The starting design is an antibody Fv directed at the peptidoglycan-associated lipoprotein Pal from Pseudomonas, and modeling finds no dependable way for it to sit on this target. All structures and changes in binding described here come from prediction, not measurement.

Target sequence: TTIYYQYYSSYLKPEAKRALEVNSKDLKANGARVVLEGNTDERGTREYNMALGERRAKAVQRYLVLQGVSPAQLELVSYGKERPVATGHDEQSWAQNRRVELRK

Starting design: VH: QVQLQESGPGLVKPSETLSLTCAVSGYSISSGKYWGWIRQPPGKGLEWIGSISGSWITQYNPSLKSRVTISVDTSKNQFSLKLSSVTAADTAVYYCAGIDTRHYAIENWGQGTLVTVSS VL: QSVLTQPPSVSAAPGQKVTISCSGSSSLMIEGDISWYQQLPGTAPKLLIYDDNKRPSGIPDRFSGSKSGTSATLGITGLQTGDEADYYCGTVDENGIPVFGGGTKLEIK

Modelled complex:
């Protein structure tokens, strides 16, 4: 599952909240551990984007915990801009990179 | 030991441009903070003016946007504020600020400098 | 007015406890991290609390922060006359813009 963000932002979009509510039910039921991988688009310094990726992952963690998922099930990592899924230099590519991935 | 220090004229005439510089010491301005300007009219609360992100993109208070420019000089480790067409309403203590993007907190505040707009 | 709402003033005697509230929209309060700032008379603000409830190095533990629902609270115990100041809550909104409460004046009687 992948949660997408607007430029600059670490705030969850409404559709992201709905997706996380669904995932929280599964995580509570099965107790699975997941890694929340925070990512950004290429714009800005590596240090700035490491921090932004971390905030994005933390926002997902915070919302899942609010929904009842145990913090022990959740691990956070930020890749900043270092793990792009799209390599273009346009909004279409950047939007795909502004994301948090939930990885088992 | 990060320190921020404002400098610039304390008196500006109406219709002219208010110009301030913030010197950053103990920390590289190119690092991953937002750098911003906040003002406080005498006896009133804090008002964000604008900031510049680690990607060097500026964001400005919508009420001031047409009159504000924030810029960075990385070689001098400084950032600056220009506020054009000032009026008496722009009289305030001006603070430069370092904003931690990981914690959404203003860790570093300058000492503040009073700028009076008077003819 | 202010995006974050604080009472205009609170008062208490030395040695007592006081709380200062801060409220805002659910997006700011739930998704944002609340910070608190102390502004002593004639000085620049100073960070007291970040991440809702954490203290920077050098801030004594009689200053505390908490957040529940759409409300955040700064608690100050063992009040001293030197605590007389203006207190501001703040956060950064979804567009990366810093926002502040209107400030609360703490009077030590």
């Amino acid at each position: 599952t992948t949660i997408y963000y607007q430029y600059y932002s670490s705030y969850l979009k409404p559709e992201a909240k709905r997706a996380l509510e669904v995932n929280s039910k599964d995580l509570k039921a099965n107790g699975a551990r997941v890694v929340l991988e925070g990512n950004t688009d290429e714009r800005g310094t590596r240090e700035y984007n490491m921090a932004l990726g971390e905030r994005r992952a933390k926002a997902v963690q915070r919302y899942l915990v609010l929904q009842g998922v145990s913090p022990a099930q959740l691990e956070l990592v930020s890749y900043g801009k270092e793990r792009p899924v799209a390599t273009g230099h346009d909004e279409q590519s950047w939007a795909q990179n502004r994301r948090v991935e939930l990885r088992k | 030991q990060v320190q921020l220090q404002e400098s610039g004229p304390g008196l500006v005439k109406p219709s002219e441009t208010l110009s301030l510089t913030c010197a950053v010491s103990g920390y590289s301005i190119s690092s991953g903070k937002y750098w911003g300007w906040i003002r406080q009219p005498p006896g009133k609360g804090l008002e964000w003016i604008g900031s510049i992100s680690g990607s060097w993109i500026t964001q400005y208070n919508p009420s001031l946007k047409s009159r504000v420019t924030i810029s960075v000089d990385t070689s001098k480790n400084q950032f600056s504020l220009k506020l054009s067409s000032v009026t008496a309403a722009d009289t305030a203590v001006y603070y430069c600020a370092g904003i931690d993007t990981r914690h959404y907190a203003i860790e570093n505040w300058g000492q503040g400098t009073l700028v009076t707009v008077s003819s | 007015q202010s995006v974050l709402t604080q009472p205009p003033s609170v008062s208490a005697a030395p040695g007592q406890k006081v709380t200062i509230s801060c409220s805002g929209s659910s997006s700011l309060m739930i998704e944002g991290d609340i910070s608190w700032y102390q502004q002593l008379p004639g000085t620049a603000p100073k960070l007291l609390i970040y991440d809702d409830n954490k203290r920077p190095s050098g801030i004594p533990d009689r200053f505390s922060g908490s957040k529940s629902g759409t409300s955040a609270t700064l608690g100050i115990t063992g009040l001293q006359t030197g605590d007389e100041a203006d207190y501001y809550c703040g956060t950064v909104d979804e567009n990366g813009i810093p926002v502040f409460g209107g400030g609360t004046k703490l009077e030590i009687k």

Binder residues are labeled HC (heavy chain) or LC (light chain), and all others belong to Pal. Numbering is sequential along each chain. Each step is compared with the incumbent, the best design up to that point.

## Step 1: LC G32A

In CDR-L1 of the binder, LC G32A leaves predicted binding about as it is. The added methyl group does not settle the Fv onto Pal, and the starting design remains the incumbent.

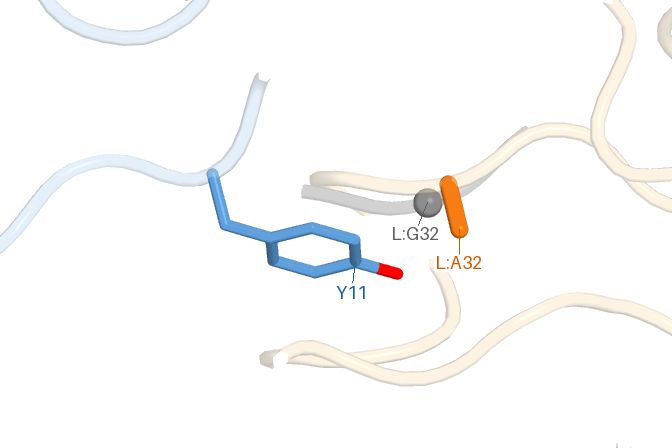
LC G32A near Pal Y11, with the old side chain in gray, the new one in orange and target residues in blue. The close-ups each come from a single predicted structure, whose polar contacts are dashed; the text follows the consensus of the predictions, so the two can differ.

## Step 2: LC G32N

Modeled next is LC G32N, which appears to impair binding. Asparagine is larger and more polar than alanine, but without a reliable placement for either design, contacts cannot explain the decline. It is discarded.

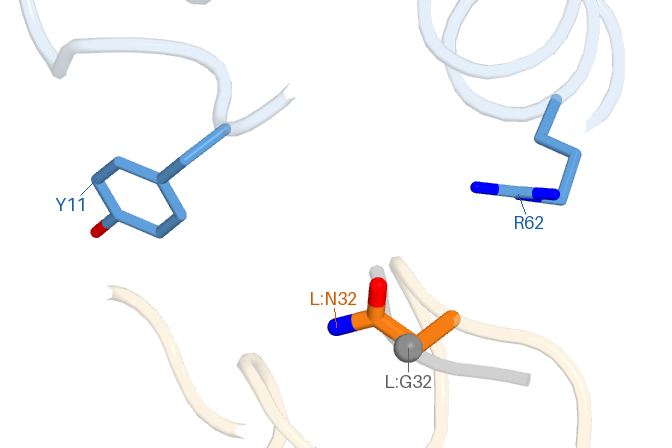
LC G32N with Pal Y11 and R62.

## Step 3: Three CDRs

The variant combining HC I57P (CDR-H2), LC L28I and G32V (CDR-L1) and LC E94D (CDR-L3) loses predicted strength against the incumbent. Proline and β-branched residues restrict the backbone, but the binding mode stays unresolved and no substitution can be singled out. None is kept.

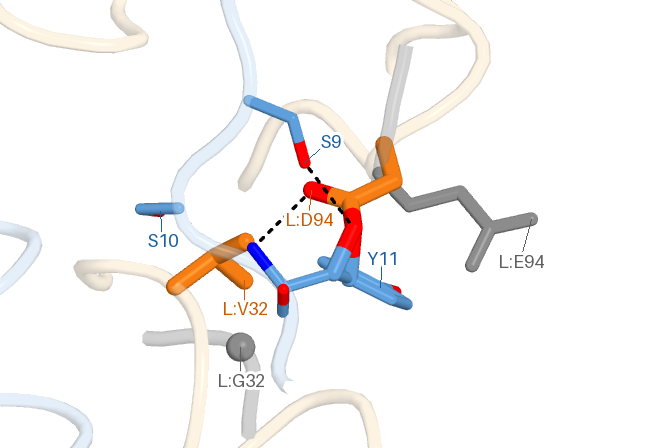
LC E94D and G32V with Pal S9, S10 and Y11.

## Step 4: LC E31Q

For LC E31Q in CDR-L1, the computed outcome is positive for binding. The Fv now takes a defined position, with LC Q31 resting against Y11 and hydrogen-bonding to the backbone of L12, both in a Pal loop. Glutamine is about the size of glutamate but is neutral and can donate a hydrogen bond, which plausibly suits an aromatic ring beside exposed backbone. This variant becomes the incumbent.

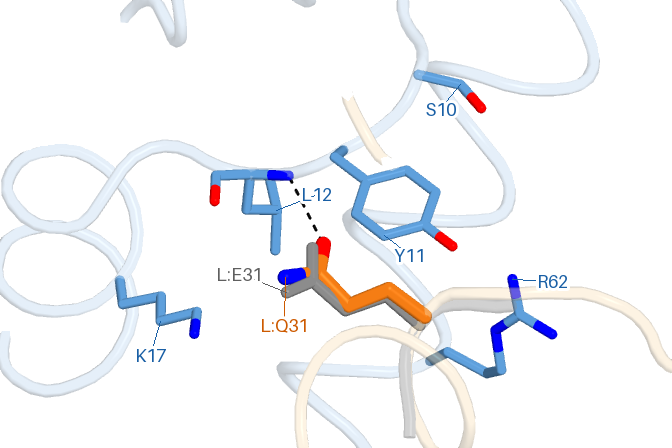
LC E31Q with Pal S10, Y11, L12, K17 and R62.

## Step 5: Three CDRs

With HC Q59M (CDR-H2), HC R102M and Y104E (CDR-H3) and LC Q31R, the predicted interaction is greatly weakened. In the incumbent, HC Q59 lies against Y8, HC R102 contacts A51 and hydrogen-bonds through its backbone to R55, and HC Y104 rests on R55. LC Q31 holds Y11 and L12. The variant has no reliable placement, probably because so many working contacts change together, and it is dropped.

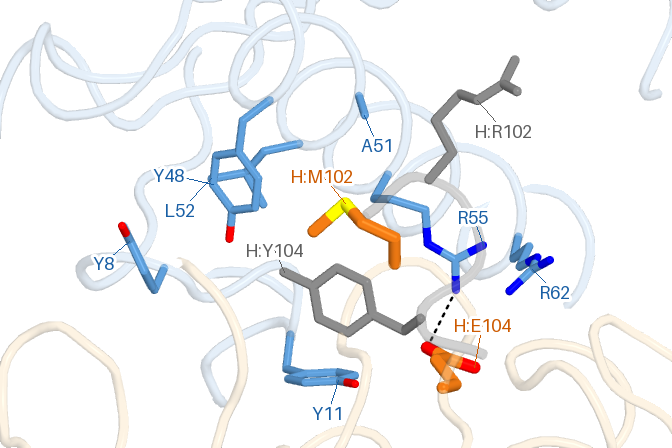
HC R102M and Y104E with Pal Y8, Y11, Y48, A51, L52, R55 and R62.

## Step 6: HC Y34D and T101V

Together, HC Y34D in CDR-H1 and HC T101V in CDR-H3 strengthen predicted binding. HC T101 only grazes Y48, A51 and R55, whereas valine packs against the helical residues Y48, A51 and L52. Exchanging a hydroxyl for a methyl should suit this largely nonpolar patch.

HC Y34 packs and hydrogen-bonds with Y48, while aspartate only brushes Y8 and Y48. Elsewhere, HC S55 gains contact with R43. The valine is the likelier source of the gain, but neither substitution is tested alone. Both are carried forward.

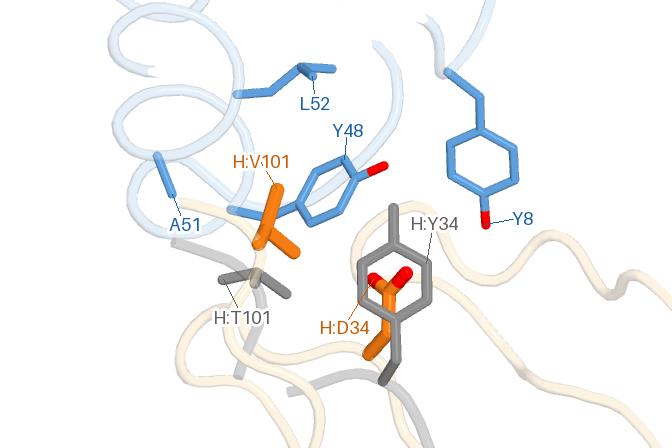
HC T101V and Y34D with Pal Y8, Y48, A51 and L52.

## Step 7: Acidic positions

Here the model combines the reversion HC D34Y with LC D33Q (CDR-L1) and LC D93N and E94L (CDR-L3), and binding appears severely impaired. In the incumbent, LC D33 forms salt bridges with R55, K58 and R62. LC E94 lies against Y11 and hydrogen-bonds through its backbone to S9, while HC D34 and LC D93 make only slight contact.

The variant loses its defined position and is rejected. Neutralizing LC D33 opposite a basic helix face is a plausible cause, though it is not isolated.

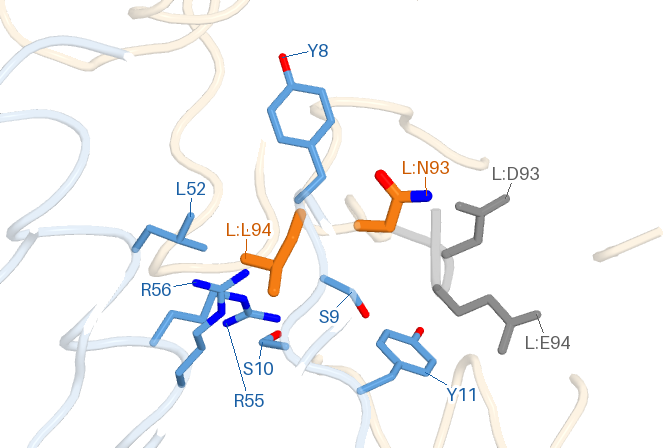
LC E94L and D93N laid onto the earlier design's pose, with Pal Y8, S9, S10, Y11, L52, R55 and R56.

## Step 8: HC H103W and LC Q31M

The variant carrying HC H103W (CDR-H3) and LC Q31M loses modeled strength against the incumbent. Tryptophan merely trades a glancing contact with R55 for one with K58. Methionine keeps the backbone hydrogen bond from LC 31 to R62, but it cannot replace the amide's bond to L12, and it packs against R62 and Y63 instead of Y11 and L12.

The light chain gains contacts with R62 and L66, while HC S55 loses Y7 and R43 and HC V101 loses L52. This suggests an unprofitable shift along the helix, and the pair is not kept.

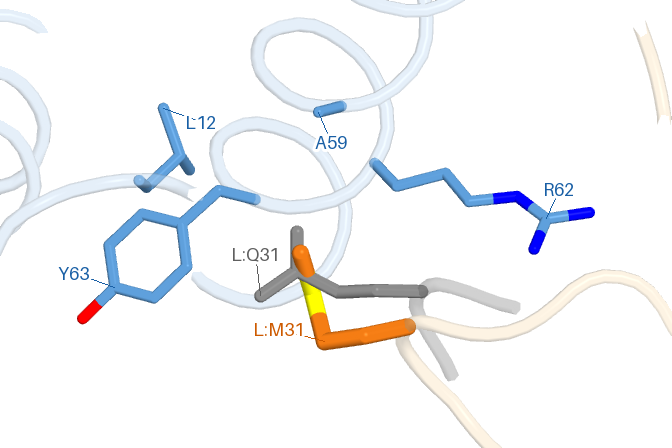
LC Q31M with Pal L12, A59, R62 and Y63, the old binder laid onto the new pose.

## Step 9: HC I52P

The computed outcome for HC I52P in CDR-H2 is strongly negative for binding. The isoleucine makes no consistent contact with Pal, yet the variant cannot be placed reliably. Proline removes a backbone NH and may distort the start of a loop whose other residues do reach the target. Isoleucine stays.

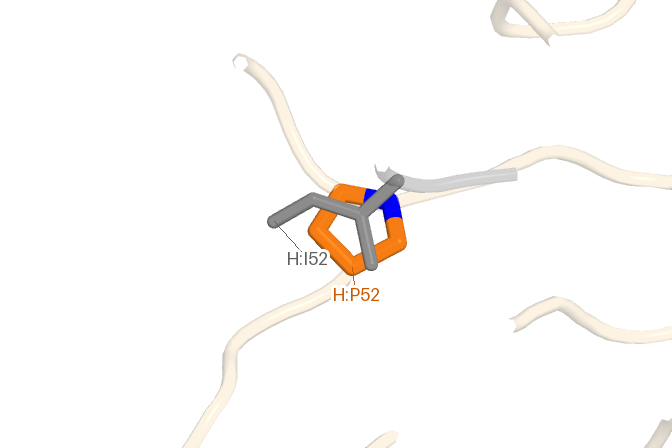
HC I52P laid onto the earlier design's pose, with no Pal residue close enough to be drawn.

## Step 10: HC H103M and LC N95F

In the variant with HC H103M and LC N95F (CDR-L3), the predicted interaction is much weakened. HC H103 only skims R55 and LC N95 has no persistent contact, so direct contacts do not explain why the binding mode dissolves. The incumbent stands.

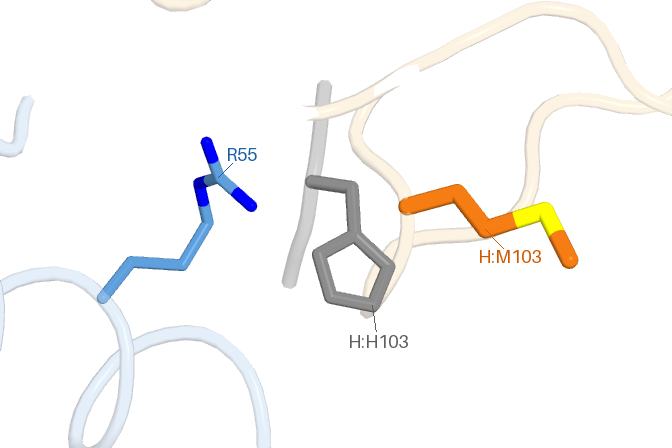
HC H103M with Pal R55.

## Step 11: HC S53A

In CDR-H2, HC S53A strengthens predicted binding. Serine lies against Y8 and Y48, and alanine against Y48 alone, so added contact is not the explanation. The serine makes no hydrogen bond to Pal, and removing its hydroxyl may lower the cost of burial among aromatic rings. The variant becomes the incumbent.

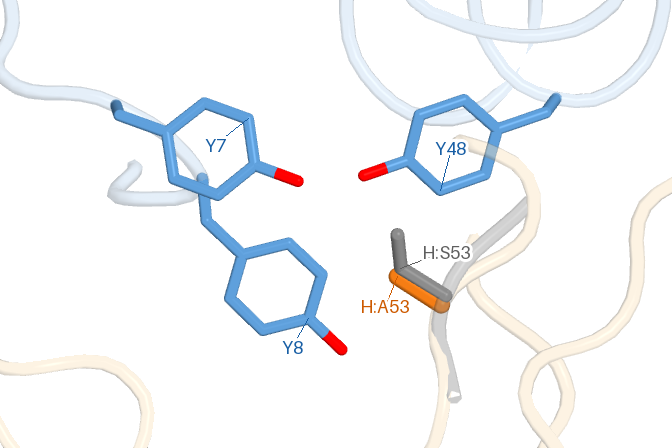
HC S53A with Pal Y7, Y8 and Y48.

## Step 12: HC G32A

Modeled alone, HC G32A in CDR-H1 appears to impair binding. Glycine lightly touches T45, E47 and Y48, while alanine presses against E47. Meanwhile, HC S55 loses Y48, HC I57 loses R43 and HC V101 loses L52. With these neighboring residues, the methyl group may nudge the heavy chain out of place. It is not adopted at this step.

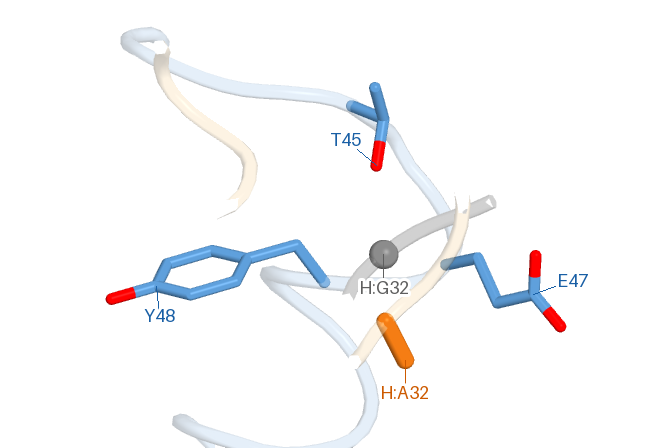
HC G32A with Pal T45, E47 and Y48.

## Step 13: CDR-H2 and CDR-L3

The variant with HC G54L and I57K and LC E94A and G96Q loses a great deal of predicted strength against the incumbent. HC G54 sits close to G44, T45 and Y48, and HC I57 packs against Y7 and R43, but neither replacement stays in contact. Leucine may be too bulky here, and lysine may be repelled by R43. HC A53 and S55 also lose Y48, and HC V101 loses A51.

LC A94 keeps Y11 but loses the backbone bond to S9. LC Q96 packs against Y8 and S9, where glycine only grazes Y8, and new backbone bonds join HC R102 to R55 and LC G32 to Y11. These gains apparently fail to offset the disengagement of CDR-H2, and the set is discarded.

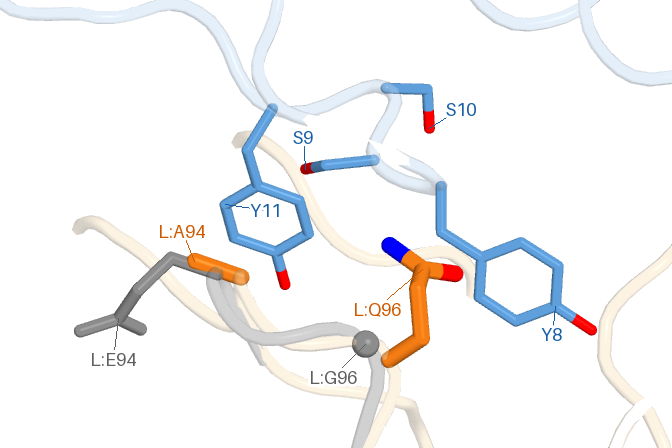
LC E94A and G96Q with Pal Y8, S9, S10 and Y11.

## Step 14: CDR-H1 and CDR-L3

For HC S30L, S31G and G32A together with LC V92E, the computed outcome is strongly positive for binding. LC E92 retains the valine's backbone hydrogen bond to Y11, packs against that residue and adds a salt bridge to R55, complementing the basic helix face. HC L30 turns the serine's slight contact with T45 into packing and a backbone hydrogen bond.

HC G31 and A32 sit only lightly against the helix near E47 and Y48. HC D34 moves from Y8 to pack and hydrogen-bond with Y48, and HC A53 moves from Y48 to Y7. HC G32A, unfavorable alone, may be accommodated by its new neighbors or simply outweighed. The whole set is carried forward, with no member separately credited.

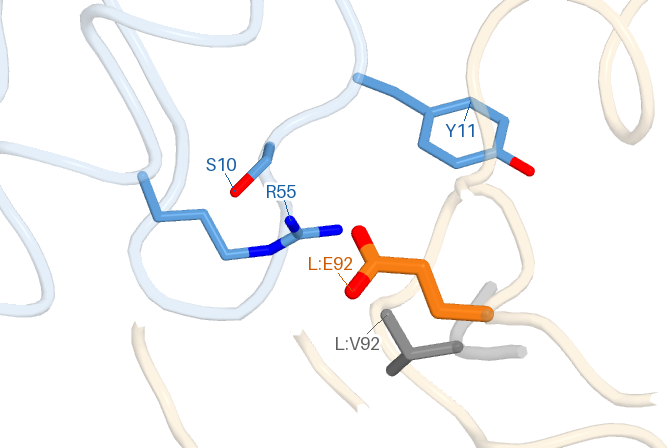
LC V92E with Pal S10, Y11 and R55.

## Step 15: LC N95D

In the LC N95D variant, the predicted interaction is roughly preserved. Asparagine brushes Y8 and S9, and aspartate only Y8, so the new charge finds no partner. Elsewhere, LC D52 gains a salt bridge to R62 while LC Q31 loses its backbone bond to that residue. The incumbent is retained.

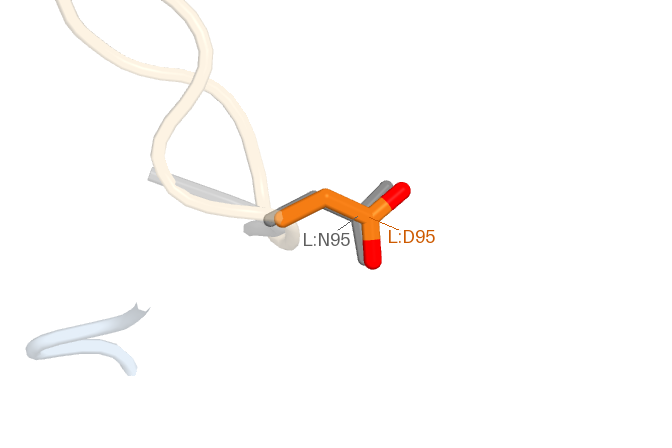
LC N95D, with no Pal residue close enough to be drawn.

## The resulting design

The best design is that of step 14, which has a confidently modeled interface and is predicted to bind far better than the start. It carries HC S30L, S31G, G32A, Y34D, S53A and T101V, and LC E31Q and V92E.

Final design: VH: QVQLQESGPGLVKPSETLSLTCAVSGYSILGAKDWGWIRQPPGKGLEWIGSIAGSWITQYNPSLKSRVTISVDTSKNQFSLKLSSVTAADTAVYYCAGIDVRHYAIENWGQGTLVTVSS VL: QSVLTQPPSVSAAPGQKVTISCSGSSSLMIQGDISWYQQLPGTAPKLLIYDDNKRPSGIPDRFSGSKSGTSATLGITGLQTGDEADYYCGTEDENGIPVFGGGTKLEIK

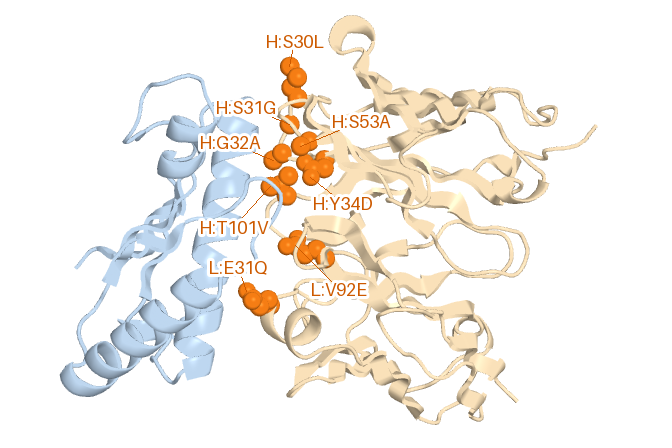
The whole final complex, with Pal in pale blue, the binder in pale orange and side chains that differ from the start as orange spheres.

## What the predictions favor

The predictions favor acidic residues opposite Pal's basic helix face: LC D33 at R55 and R62, LC D51 at K58 and LC E92 at R55. Nearby, HC R102 pairs with E54 and HC Y104 rests on R55. Framework LC K67 lies near the like-charged R62, an untested liability.

The patch of Y48, A51 and L52 suits a compact nonpolar side chain such as HC V101, with HC D34 and the backbone of HC G54 hydrogen-bonding to Y48. Beside it, HC L30 covers T45.

Along the loop from Y7 to L12, the models favor packing against the tyrosines combined with hydrogen bonds. HC A53, I57 and Q59 pack around Y7 and Y8, HC S55 hydrogen-bonds to Y7, and the backbones of HC T58 and LC E94 bond to Y8 and S9. A neutral amide at LC 31 and a small nonpolar residue at HC 53 have the clearest support, since each improves predicted binding alone.

The predictions disfavor proline at HC 52, asparagine at LC 32 and alanine at HC 32 as a lone change. With less certainty, because the substitutions come in groups, they also argue against neutralizing LC D33, replacing LC Q31, or putting bulk at HC 54 and positive charge at HC 57.